Designing a minibinder against a DUF4440 domain-containing protein

The target is a DUF4440 domain-containing protein from Buchananella hordeovulneris.

Target sequence: MSRDAWAREEALLQPAVRADPATVARLLSPDFVEFGLSGRSWQRAETIAALSARPANTAGYVLIDRQARLLDADTVELTYRLKIGARSSRRTSRWRYDGERLRCYFHRGVAED

Starting binder sequence: MELSPEERAYLEKHREEYMKSAEKAVKLLKALGKSDEEIVRAILDGPSGDDYLAEAVKEVLSR

Folding the sequences together gives this model.
């Protein structure tokens, strides 16, 4: 479960995946919510739109201090630090099986600067 | 946040790609009823936060 969740978390950072709204939509639950660095909440459609508009030449990124915690038999919480250029943030994502699909229903970023 | 001279040079070097991406972001987020200010915020709040893309978005919105 956590290996599959990490693969999907990292896929959402890849430009080819983000450029396809249908692929991103399959990775997000219908009730997905995200809290951005400002503390503002964003819903599924807004997140898909913003992710799909990213340019292909994204600066290199690094995920460090990765941890995964089982919340129950079907749910895993991922935490990590995300570094992109000079920016650093702490990320939390929660992935849940909905039948055979593993989908993210929660994401939060908090700036570390 | 103000871009440094090096950052501005990078954005200018990749201007065509960033402007294409910014036009897509504005189109999609306006279709969701977002204001200009909300569109810029959505780019800056996103998982990767992107000052370059945000600057390009501001330019598209100023047209």
């Amino acid at each position: 479960m956590s290996r599959d969740a990490w693969a999907r978390e990292e896929a959402l950072l890849q430009p080819a995946v983000r450029a396809d709204p249908a692929t991103v939509a399959r990775l997000l639950s219908p009730d997905f919510v995200e809290f951005g660095l400002s503390g503002r909440s964003w819903q599924r459609a807004e997140t898909i739109a913003a992710l799909s508009a990213r340019p292909a030449n994204t600066a290199g990124y690094v995920l460090i201090d990765r941890q995964a915690r089982l919340l129950d038999a079907d749910t895993v919480e991922l935490t990590y630090r995300l570094k992109i250029g000079a920016r650093s943030s702490r990320r939390t994502s929660r992935w849940r099986y909905d039948g055979e699909r593993l989908r993210c229903y929660f994401h939060r970023g908090v700036a570390e600067d | 946040m103000e871009l440094s001279p090096e950052e501005r040079a990078y954005l200018e070097k990749h201007r065509e790609e960033y402007m294409k991406s910014a036009e897509k972001a504005v189109k999609l987020l306006k279709a969701l009823g977002k204001s200009d200010e909300e569109i810029v915020r959505a780019i800056l709040d996103g998982p990767s936060g992107d000052d370059y893309l945000a600057e390009a978005v501001k330019e598209v919105l100023s047209r």

All structures and effects on binding here are computed estimates, not measurements.

1. The first trial pairs A42R with L53D. Binder Ala42, in helix 2, rests against target Trp42, and binder Leu53, in helix 3, against target Arg54. According to the prediction, the pair makes the binder far worse at holding the target, so the starting design stays. No reliable bound arrangement emerges. Arginine may crowd the tryptophan, or aspartate may remove useful nonpolar surface, but the two effects cannot be separated.

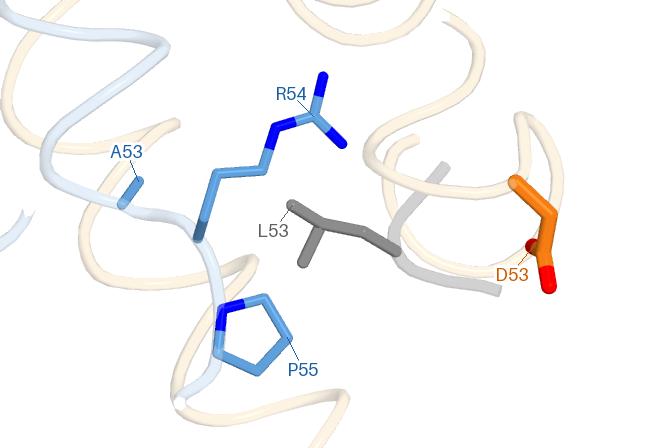
L53D near target Ala53, Arg54 and Pro55, with the designs superimposed, the old side chain gray, the new one orange and target residues blue. Only one of the repeated predictions is pictured each time, with dashes for its possible hydrogen bonds; some don't hold up in repeat predictions, and the text doesn't count them.

2. Y18Q and L44Y are made together. Binder Tyr18, in helix 1, lies against target Pro55, while binder Leu44, in helix 2, only grazes target Leu37. The modelled pair seems to hurt binding severely and is dropped. The variant cannot be placed with confidence. Aromatic rings pack well against proline, so losing the tyrosine is a plausible cause, though this trial isolates neither replacement.

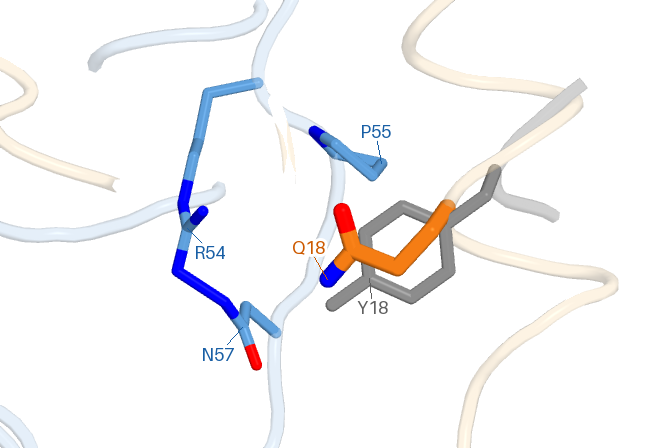
Y18Q beside target Arg54, Pro55 and Asn57.

3. D45E lengthens an acidic side chain in helix 2. Binder Asp45 nestles against target Gly36, Ser38 and Trp42, hydrogen bonding to the tryptophan and to the serine's side chain and backbone. In the D45E variant, the predicted interaction is weakened, and the starting design is retained. Its new contacts are uncertain. Since the charge is unchanged, the site probably depends on aspartate's shorter reach.

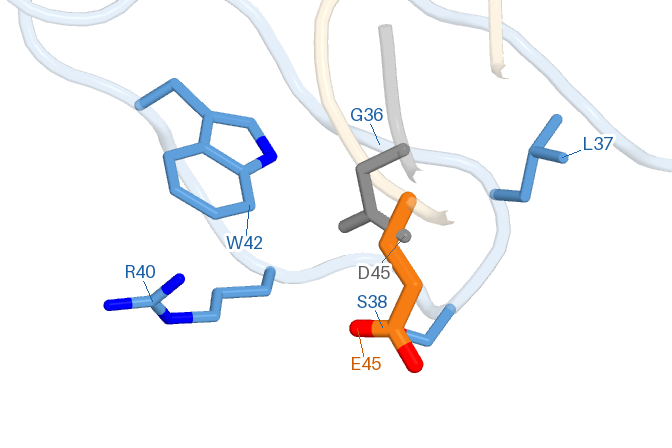
D45E with target Gly36, Leu37, Ser38 and Trp42.

4. E38R and R41Q both alter helix 2, where binder Glu38 forms a salt bridge with target Arg40 and binder Arg41 leans on target Trp42. The calculation suggests essentially unchanged binding, and the pair is not adopted. Binder Arg38 now bridges to target Glu46 and touches Trp42, but sits near the like charge of target Arg40. Binder Gln41 keeps the tryptophan contact. The electrostatic gains and losses may roughly cancel.

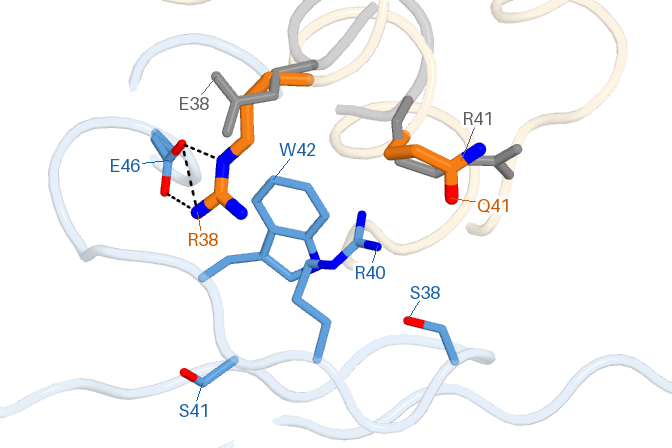
E38R and R41Q near target Arg40, Trp42 and Glu46.

5. S21V is combined with D45M. Binder Ser21, in helix 1, touches target Pro55 and hydrogen bonds to the backbone of target Ala53, while binder Asp45 bonds to target Ser38 and Trp42. The pair greatly weakens predicted affinity and is discarded. No dependable complex is obtained. Neither new side chain can reproduce the old hydrogen bonds, which may explain the loss, although the share of each is unknown.

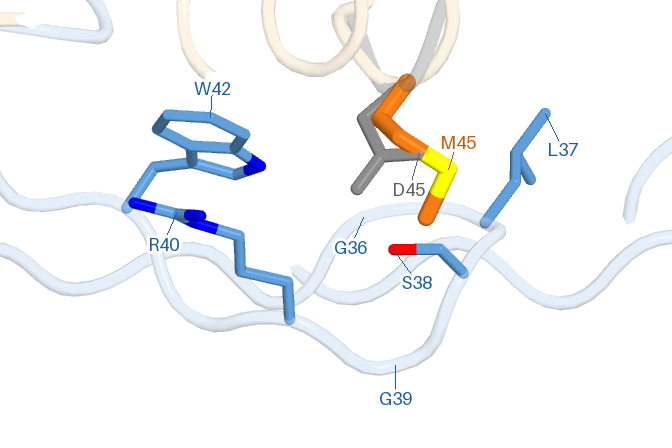
D45M in superimposed designs, near target Gly36, Ser38 and Trp42.

6. P47W places a large aromatic residue in the loop after helix 2. Binder Pro47 touches target Leu51, and its backbone hydrogen bonds to target Arg91. According to the prediction, P47W makes the binder better at holding the target, and this becomes the best design so far. The tryptophan contacts target Leu12, Phe32, Leu51, Cys104 and His107, and its backbone bonds to target Glu34. Binder Asp45 also gains contact with target Leu37. The indole ring appears to fill a largely nonpolar pocket that proline is too small to occupy.

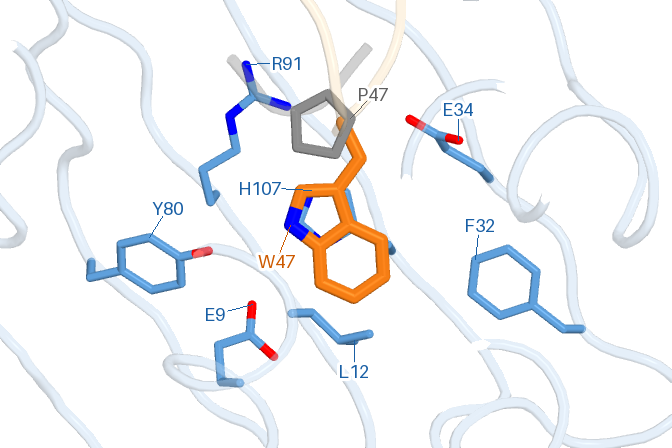
P47W among target Leu12, Phe32, Glu34, Arg91 and His107.

7. L32M changes a helix 1 leucine that lies against target Ala45 and Glu46. The replacement seems to hurt modelled binding, so leucine stays. Methionine touches the same residues, leaving the result unexplained by contacts. Its more flexible chain may cost more to hold in place.

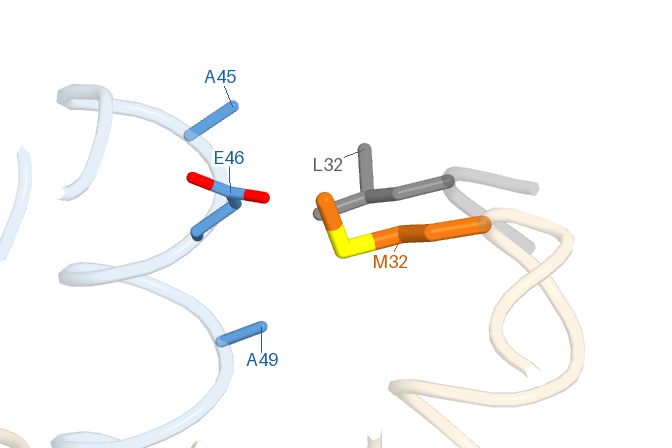
L32M beside target Ala45, Glu46 and Ala49.

8. D45E is now tried in the design carrying Trp47, where binder Asp45 contacts target Gly36, Leu37, Ser38 and Trp42. In this variant, the computed interaction is weakened, and aspartate is kept. Glutamate still bonds to target Leu37 and Ser38, but loses the hydrogen bond to Trp42, the backbone-to-backbone bond with Leu37 and the packing against Ser38. As in trial 3, the extra methylene group probably disturbs a closely fitted polar site.

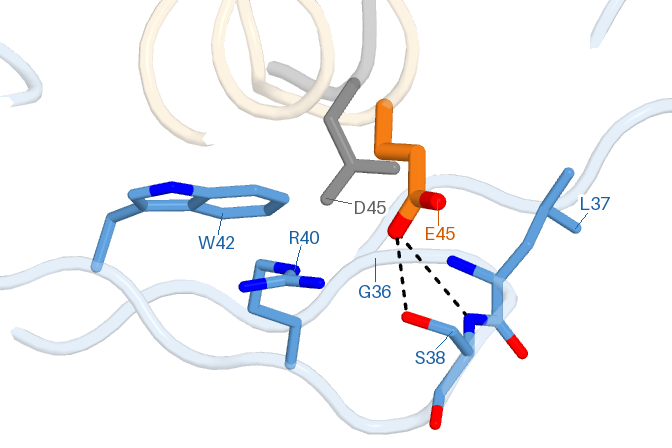
D45E alongside target Leu37, Ser38, Arg40 and Trp42.

9. M1S replaces the binder's first residue, which has no lasting contact with the target. The calculation suggests better binding, and M1S joins the best design so far. Serine makes no persistent contact either, so the interface offers no explanation for the gain.

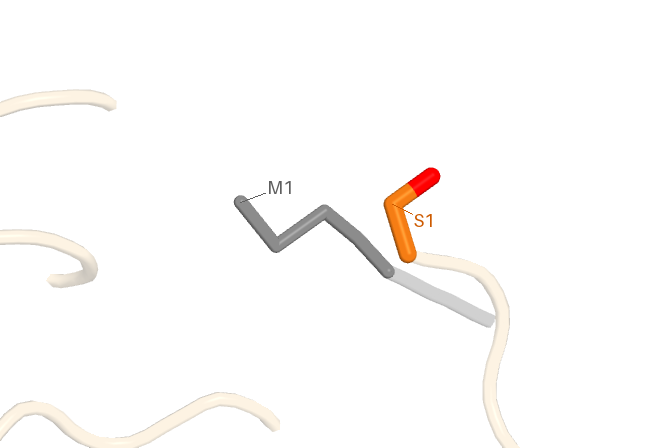
M1S, with no target residue near enough to show.

10. H14S shortens a helix 1 residue that just brushes target Thr58. The replacement lowers expected affinity and is set aside. Serine gains a hydrogen bond to target Asn57, but binder Glu7 loses its salt bridge to target Arg87, and binder Glu17 its bond to the backbone of target Ala56. These losses may outweigh the local gain.

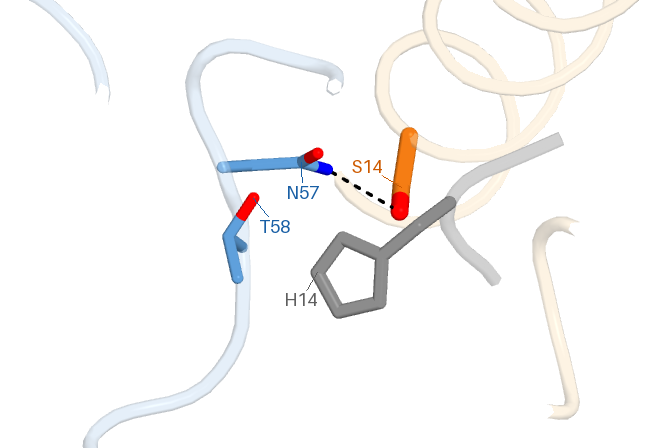
H14S near target Asn57 and Thr58.

11. K13E reverses the charge of a helix 1 lysine that makes no consistent target contact. According to the prediction, the binder is about as good at holding the target as before, and lysine remains. Glutamate also finds no regular partner, which probably explains why charge matters little here.

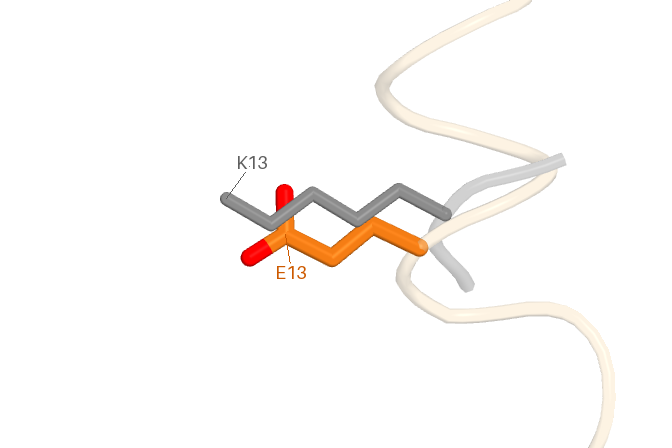
K13E, with no target residue within drawing distance.

12. K13R is paired with L44Y. Binder Lys13 has no stable partner on the target, and binder Leu44 only skims target Leu37. The pair seems neutral for predicted binding and is not carried forward. Binder Arg13 stays unengaged. The backbone of binder Tyr44 bonds to target Arg87, while binder Glu7 loses its salt bridge to that residue, perhaps an even exchange. This tolerance points toward Y18Q as the problem in trial 2, although the surrounding designs differ.

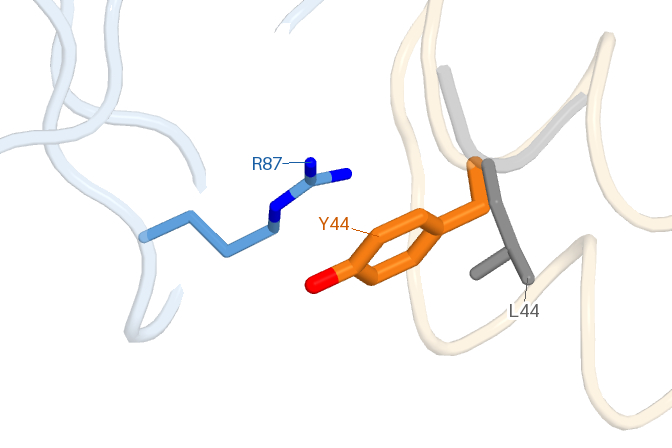
L44Y beside target Arg87.

13. S21A and S48G remove two binder hydroxyl groups. Ser21 touches target Pro55 and bonds to the backbone of target Ala53, while Ser48, in the loop, bonds through its own backbone to target Arg54. In this variant, the predicted interaction is greatly strengthened, and both replacements enter the best design so far. Binder Ala21 keeps the proline contact, and Gly48 keeps the backbone bond. Elsewhere, binder Glu7 reaches target Gly85 and Ala86, and binder Tyr18 reaches target Thr58. Alanine may stabilize helix 1, and glycine may let the loop relax beside Trp47, but neither can be credited alone.

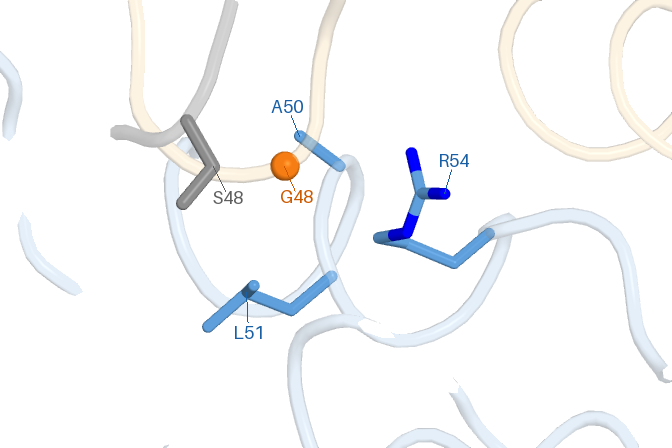
S48G in superimposed designs, near target Ala50, Leu51 and Arg54.

14. A21P changes the helix 1 alanine that rests on target Pro55. The calculation suggests much poorer binding, so alanine is retained. Proline touches target Arg54 as well as Pro55, but binder Glu7 loses target Gly85 and Ala86, and binder Tyr10 loses its bond to the backbone of target Ala59. Proline lacks the amide hydrogen that a helix uses, so it probably distorts helix 1 and displaces residues along it.

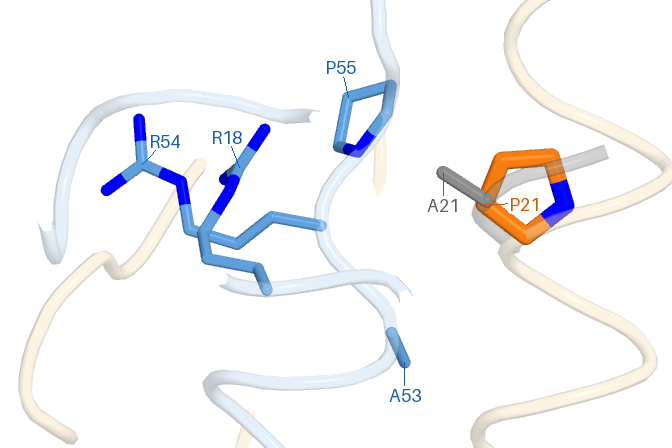
A21P with target Arg18, Ala53, Arg54 and Pro55.

15. K34L alters the loop after helix 1, where binder Lys34 lies against target Glu46 and forms a salt bridge with it. The replacement weakens computed affinity, and lysine stays. Leucine still touches the glutamate but cannot pair with its charge, and binder Lys24 and Leu28 lose some packing. The positive charge is probably what suits lysine to this position.

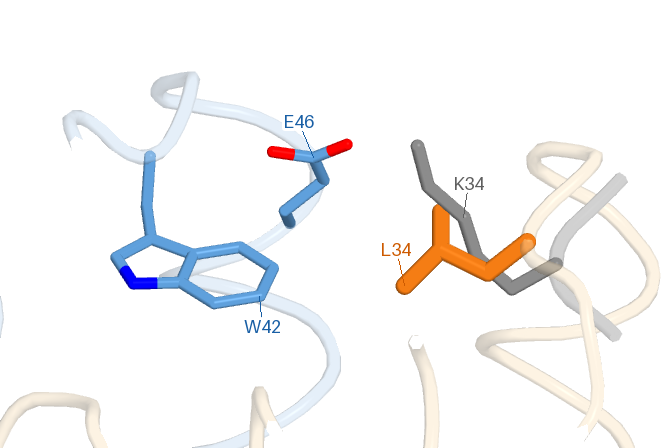
K34L near target Trp42 and Glu46.

16. W47P restores the original loop residue. Binder Trp47 at this stage contacts target Glu9, Leu12, Phe32, Glu34, Leu51, Cys104 and His107. According to the prediction, W47P makes the binder far worse at holding the target, so tryptophan is kept. Proline touches only target Thr47 and His107, with a backbone bond to target Arg54. The binder shifts, and its Glu7 and Tyr10 lose contacts. Together with trial 6, this suggests that the filled pocket anchors the whole binder.

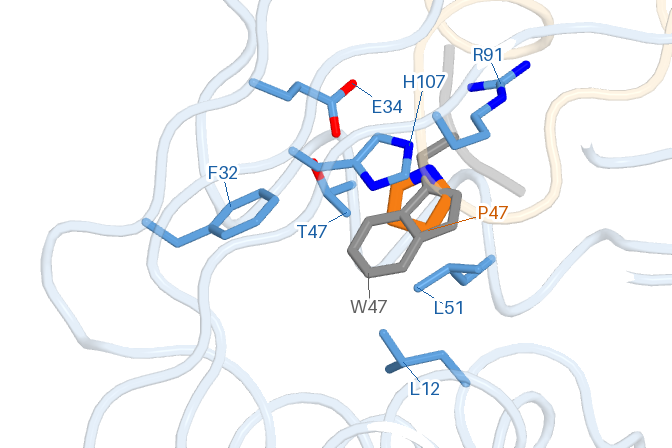
W47P among target Leu12, Phe32, Thr47, Leu51 and His107.

The best design overall comes from trial 13. It carries M1S, S21A, P47W and S48G, has a confidently modelled interface, and is predicted to bind far better than the starting design.

Final binder sequence: SELSPEERAYLEKHREEYMKAAEKAVKLLKALGKSDEEIVRAILDGWGGDDYLAEAVKEVLSR

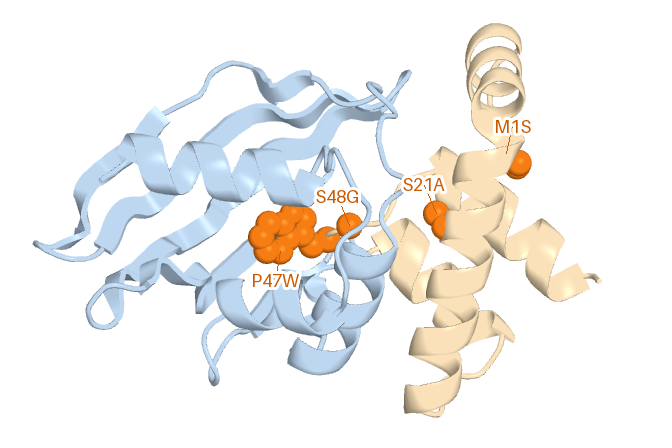
The whole final complex, with the target pale blue, the binder pale orange and the side chains that differ from the start as orange spheres.

The predictions favor a binder with two main anchors. One is a large aromatic side chain, here tryptophan, at position 47, reaching target Leu12, Phe32, Leu51, Cys104 and His107. The other is the short carboxylate of aspartate at position 45, hydrogen bonding to target Leu37, Ser38 and Trp42. Around these, they favor an unbroken helix 1 with Tyr18 and Ala21 against target Pro55, histidine at 14, leucine at 32, and a positive charge at 34 facing target Glu46. Binder Ala21 and Gly48 are supported as a pair, Ser1 helps for no evident reason, and position 13 accepts either charge.

They disfavor proline at binder positions 21 and 47, a longer acid at 45, serine at 14, methionine at 32 and leucine at 34. The pairs A42R with L53D, Y18Q with L44Y, and S21V with D45M are also predicted to be very costly.